Client: The target is a PadR N-terminal domain-containing transcription regulator from Gemmatimonas sp. SG8_17, and the binder is a 70-residue minibinder.

Target sequence: MGRRQATDEASTLTPLMFQILVALSQGERHGYAIMQEIEERTGGAFTIGAGSLYRSIKQLVDARFIVELEETSPAHRQRRHYRLTPAGRKRAKLEARVFGDMVEWARDARLLDPYKA

Starting binder: SPEELERAQIMMDFLYFIMKTAAKNAGPEELRKVFLKVLDILKIMIKKLSGEARDQVEQFYDFVLDALEQ

What does the site look like?

Consultant: It spans target helices, strands and loops, mixing aromatic and nonpolar residues such as Y32, M35 and Y54 with charged ones, many of them arginines. All structures and binding outcomes here are computed predictions, not measurements. The starting binder has no reliable placement on the target. Each variant is compared with the parent sequence, meaning the best design so far.

Client: What does Q59R do in the binder's third helix?

Consultant: The modelled interface improves greatly, and this becomes the parent sequence. The binder now takes a defined position, with R59 forming a salt bridge to target E68, a backbone hydrogen bond to Y54, and packing against Y54 and R80. Pairing with E68 probably outweighs the nearby positive charge of R80.

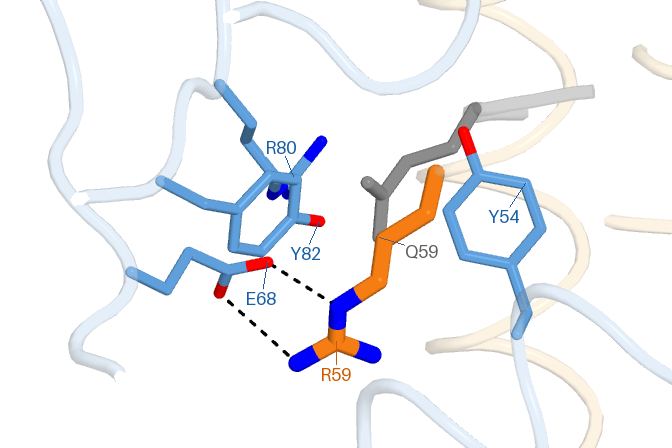
Q59R beside target Y54, E68 and R80, with the old side chain gray, the new one orange and target residues blue. Only one of the repeated predictions is pictured each time, with dashes for its possible hydrogen bonds; the text counts only contacts that most of the models share.

Client: And Q9E, in the first helix?

Consultant: That variant is expected to be a stronger binder. Glutamate keeps the packing on target G51 and turns a hydrogen bond with R55 into a salt bridge, a plausible source of the gain. Binder M12 also picks up contact with target Y54 as binder F60 loses it. The parent sequence now carries Q9E/Q59R.

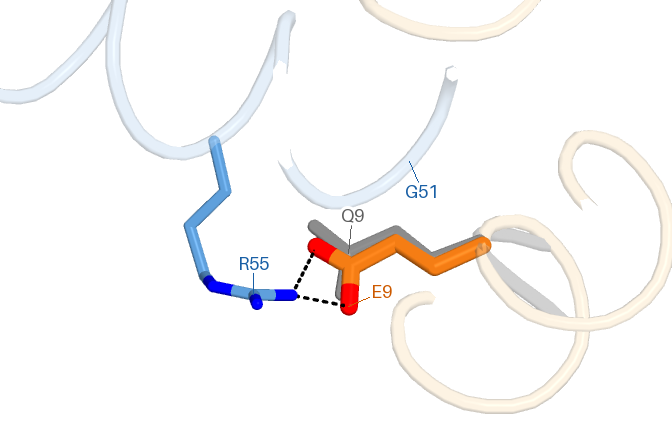
Q9E with target G51 and R55.

Client: What happens with R59A?

Consultant: The modelled interaction gets much weaker. Alanine still touches target Y54 and R80, but cannot pair with E68, and binder D62 loses its salt bridge to R80 while binder D55 gains one. Packing alone seems insufficient at position 59.

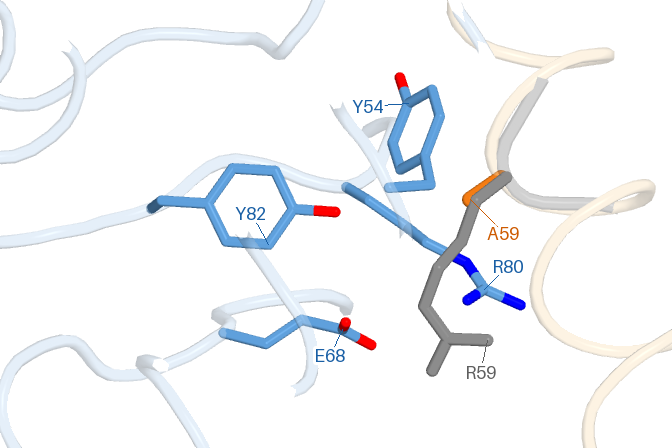
R59A with target Y54, E68 and R80.

Client: How about alanine in the first helix, E9A?

Consultant: It is computed to be unfavorable. The salt bridge to target R55 disappears, and the small side chain only grazes G51. Binder M12 also loses its packing against target A50 and Y54, so the cost may extend beyond the missing charge.

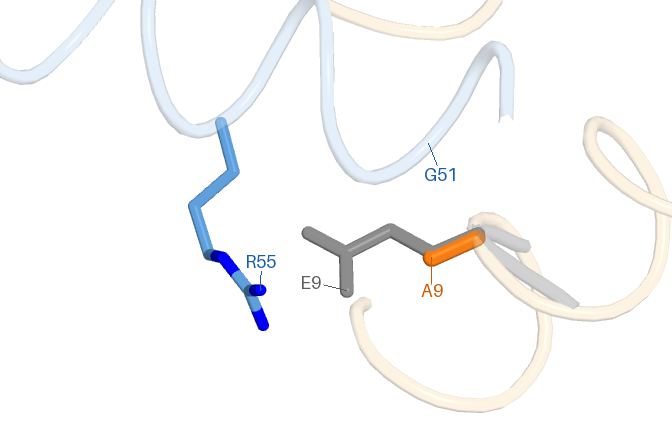
E9A beside target G51 and R55.

Client: What about F60L, in the third helix?

Consultant: The modelled interface deteriorates sharply. Phenylalanine rests against target A50, whereas with leucine the binder has no dependable placement. Keeping this position hydrophobic is apparently not enough.

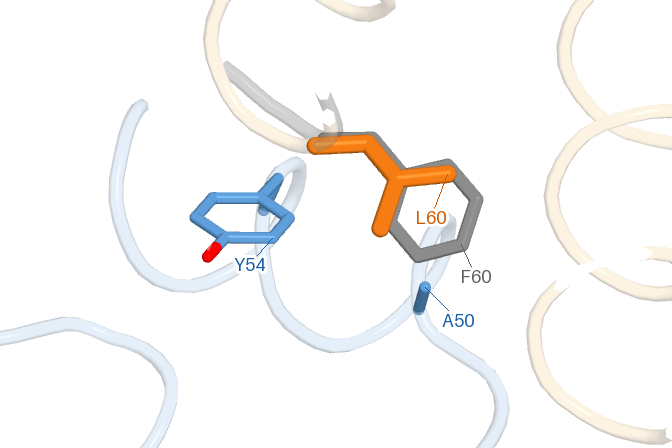
F60L near target A50 and Y54.

Client: What if R59Q restores the original glutamine?

Consultant: This is expected to be a far weaker binder. Glutamine lacks the charge that pairs with target E68, and no clear binding pose remains. The reversal shows that binder E9 cannot hold the modelled complex together without R59.

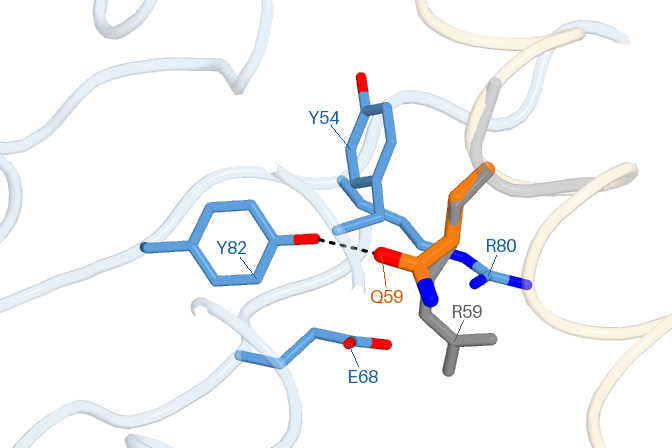
R59Q alongside target Y54, E68 and R80.

Client: How does A67V fare, near the end of the third helix?

Consultant: It is computed to be highly unfavorable. Alanine sits against target Y32, and with valine the binder's position becomes uncertain. Valine branches close to the backbone, which may suit this contact or the helix poorly.

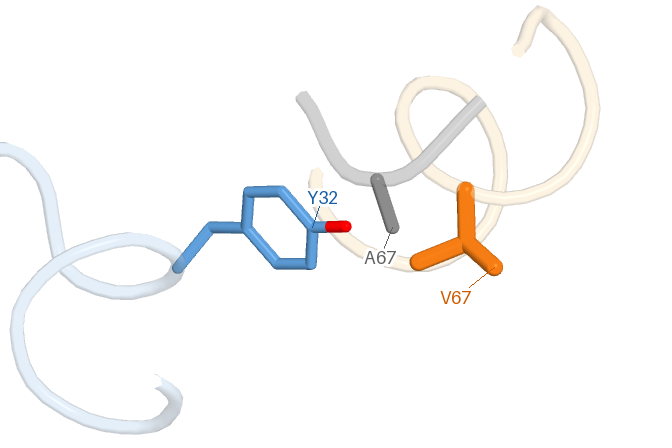
A67V next to target Y32.

Client: And F60I?

Consultant: The modelled interaction becomes far weaker. In place of the complex with phenylalanine on target A50, there is no convincing arrangement. Isoleucine has a different shape from the flat ring, but that small contact hardly explains so large an effect.

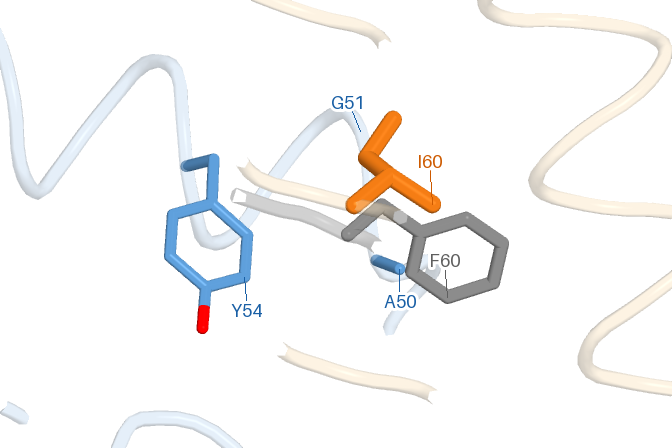
F60I with target A50, G51 and Y54.

Client: What does K20M do in the first helix?

Consultant: The modelled interface deteriorates. Lysine forms a salt bridge with target E39, while methionine, similarly long but uncharged, finds no lasting partner. Binder D66 also loses its packing on target Y32. Charge appears to be what makes K20 useful.

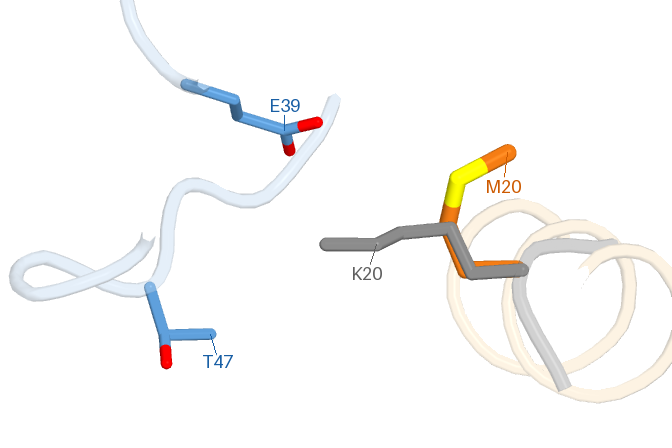
K20M near target E39 and T47.

Client: What about D62Q, in the third helix?

Consultant: A much weaker binder is expected. Aspartate holds target R80 through both a salt bridge and a hydrogen bond to its backbone. Glutamine instead hydrogen-bonds to R77 and leans on R79. Binder D66 gains a salt bridge to R77, but binder E58 loses its own to R80, and binder M12 loses packing. The new contacts seem a poor exchange for the hold on R80.

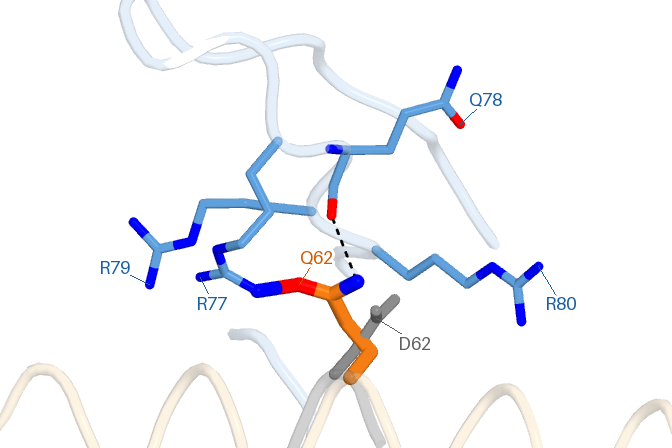
D62Q among target R77, Q78, R79 and R80.

Client: And Y16F, in the first helix?

Consultant: The mutation is computed to be strongly unfavorable. Tyrosine lies against target M35 and A50 and hydrogen-bonds to E39. Phenylalanine lacks only the hydroxyl, yet the binder no longer docks reliably, which suggests that this hydrogen bond is an important anchor.

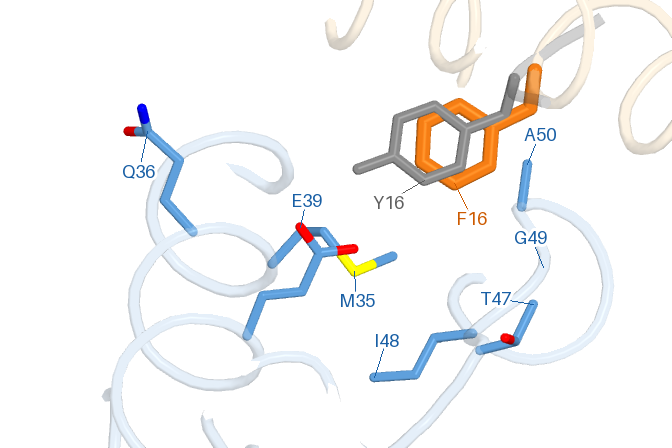
Y16F with target M35, E39, A50 and their neighbors.

Client: What comes of E9D?

Consultant: The modelled interaction gets much weaker, leaving no settled pose. Aspartate keeps the charge but is one carbon shorter, so it may be unable to lie on target G51 and reach R55 as glutamate does. It also tends to favor helices less, which might be why it fares worse than alanine.

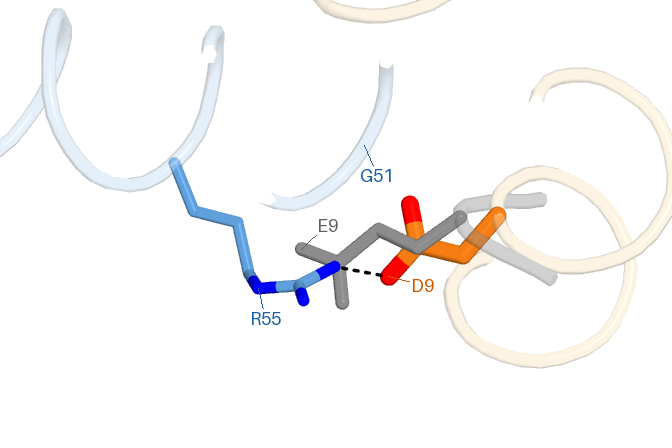
E9D near target G51 and R55.

Client: How does F60W turn out?

Consultant: The modelled interface deteriorates severely. Tryptophan is aromatic too, but the binder cannot be placed with confidence. Its larger ring system may not fit where phenylalanine meets target A50.

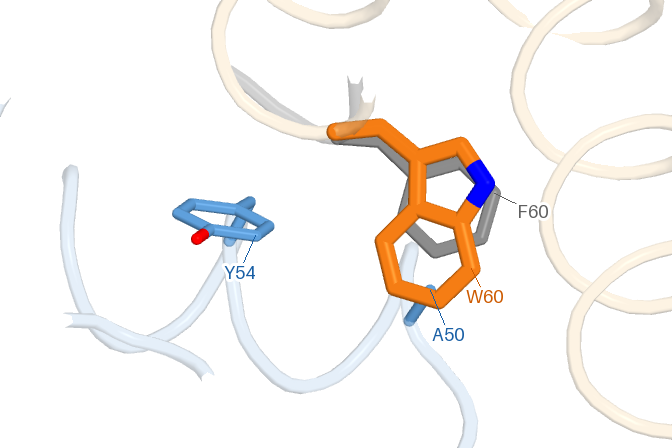
F60W beside target A50 and Y54.

Client: And F60V?

Consultant: The modelled interaction is about unchanged, and the parent sequence keeps F60. Valine retains contact with target A50 and adds Y54. Binder M12 shifts from A50 and Y54 to G51, binder D13 gains a hydrogen bond to the target S52 backbone, and binder E58 loses its salt bridge to R80. These changes may cancel out, but they do not explain why valine is tolerated when leucine and isoleucine are not.

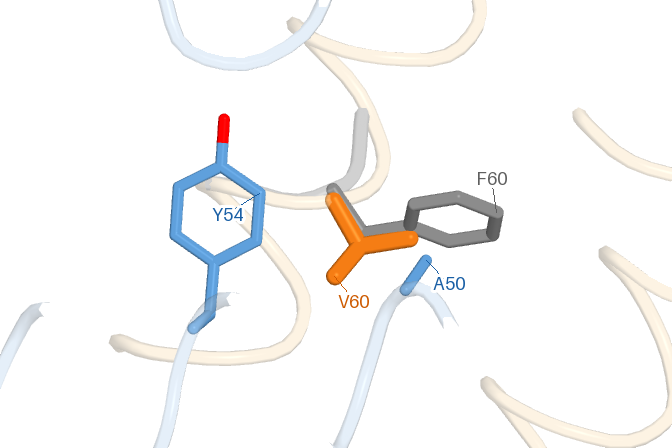
F60V with target A50 and Y54.

Client: What does R59I give?

Consultant: It is expected to be a much weaker binder, with no well-defined position on the target. Isoleucine offers nonpolar bulk for target Y54 but no charge for E68. Together with alanine and glutamine, it points to a need for arginine's reach and positive tip.

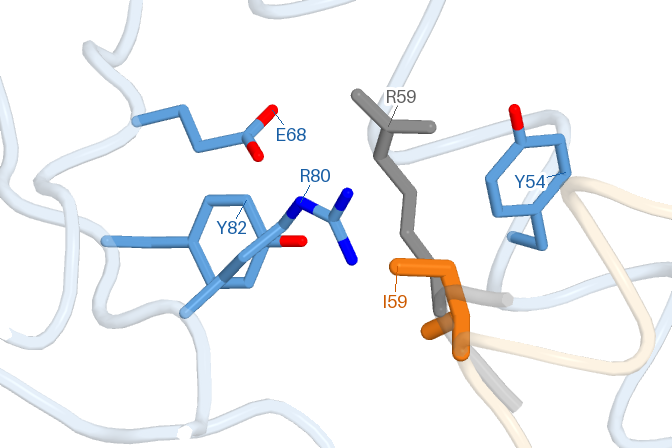
R59I near target Y54, E68 and R80.

Client: What about D66K, in the third helix?

Consultant: This charge reversal is computed to be very unfavorable. Aspartate packs against target H30 and Y32 and forms a salt bridge with R79. With lysine, no trustworthy complex emerges, plausibly because the arginine-rich patch repels it.

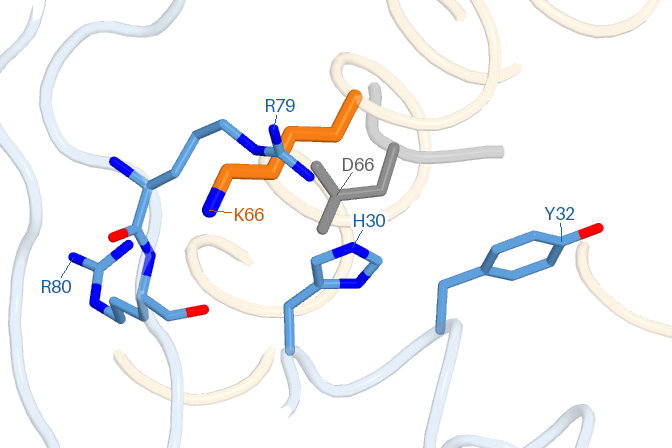
D66K laid onto the parent sequence's pose, with target H30, Y32, R79 and R80.

Client: How does E9Y fare?

Consultant: The modelled interface improves. Tyrosine gives up the salt bridge to target R55 but packs across G51, Y54 and R55, and binder E6 now pairs with R55 instead. Binder M12 gains contact with G51 and binder D13 with the S52 backbone, although binder Q56 loses its packing on Y54 and some links to target R80 go. Broader packing, with a neighbor supplying the charge, probably accounts for the gain. Y9 joins R59 in the parent sequence.

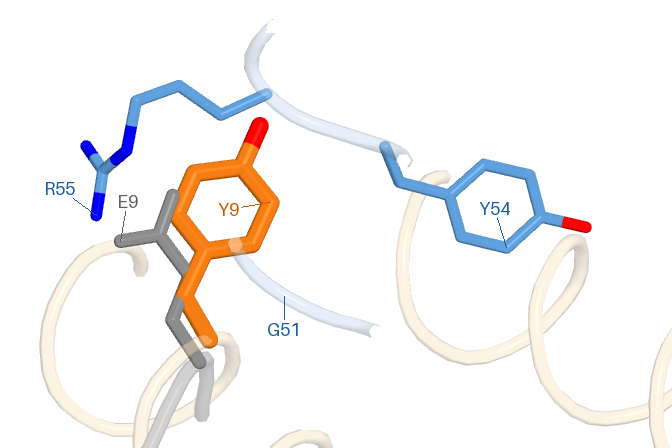
E9Y with target G51, Y54 and R55.

Client: What happens with A67F?

Consultant: The modelled interaction gets weaker. Phenylalanine touches target Y32 as alanine does, but binder D66 loses contact with target H30. The ring may disturb its neighbor without adding a partner. Size alone seems not to govern this position, since the smaller valine costs more, albeit in a different parent sequence.

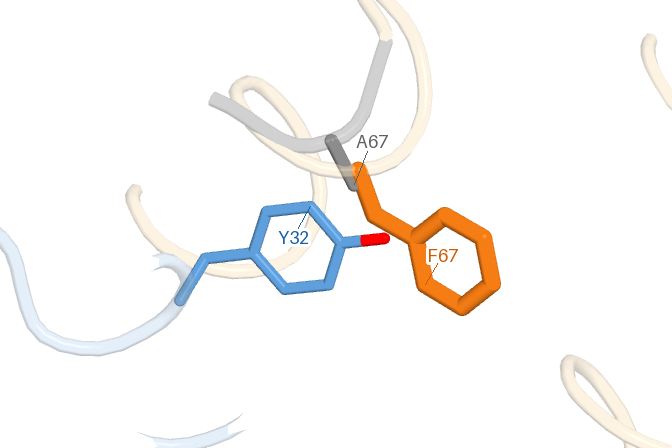
A67F beside target Y32.

Client: And Q56L, in the third helix?

Consultant: It is expected to be a weaker binder. Glutamine only brushes target Y54 and K58, while leucine packs against Y54, and binder Y16 gains contact with target G49. The contacts do not explain the decline, and more packing is no guarantee of a better prediction.

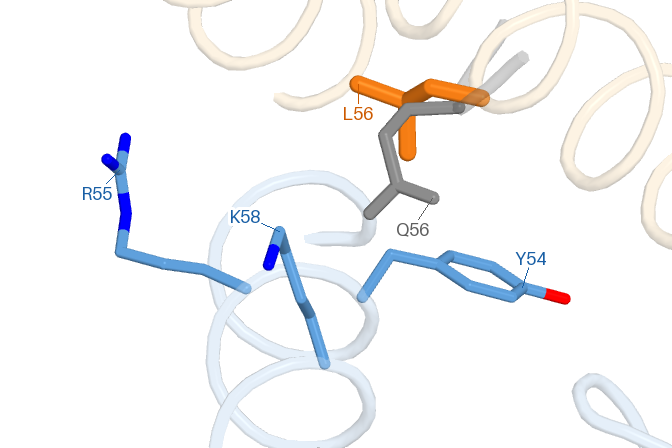
Q56L near target Y54, R55 and K58.

Client: Which design comes out best overall?

Consultant: The one carrying Q9Y/Q59R relative to the start. It has a confidently modelled interface and is expected to be a far stronger binder than the starting design.

Final sequence: SPEELERAYIMMDFLYFIMKTAAKNAGPEELRKVFLKVLDILKIMIKKLSGEARDQVERFYDFVLDALEQ

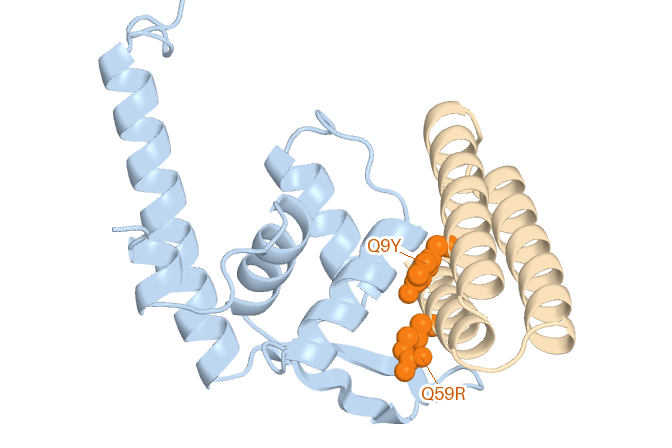
The whole final complex, with the target pale blue, the binder pale orange and the Q9Y/Q59R side chains as orange spheres.

Client: So what does this target want from a binder?

Consultant: The predictions favor two helices that match the target's charges around a patch of aromatic and nonpolar packing. On the binder's third helix, that means arginine at 59 for target E68, and aspartates at 62 and 66 for target R77, R79 and R80. Binder F63 lies between them against target Y32, M35, L53 and Y54, although no variant tests it. Position 60 accepts phenylalanine or valine, and 67 does best as alanine.

On the first helix, the predictions favor tyrosine at 16 and lysine at 20, both engaging target E39. Position 9 seems to need enough reach to meet target G51 and R55, with tyrosine ahead of glutamate. Binder E6, M12 and D13 add contacts nearby, but their separate contributions are untested.

The changes to avoid, by these predictions, are removing the charge at binder positions 20, 59 or 62, reversing it at 66, dropping the hydroxyl at 16, and shortening the side chain at 9. Hydrophobic swaps also need care: leucine at 56, valine or phenylalanine at 67, and leucine, isoleucine or tryptophan at 60 are all computed to be unfavorable.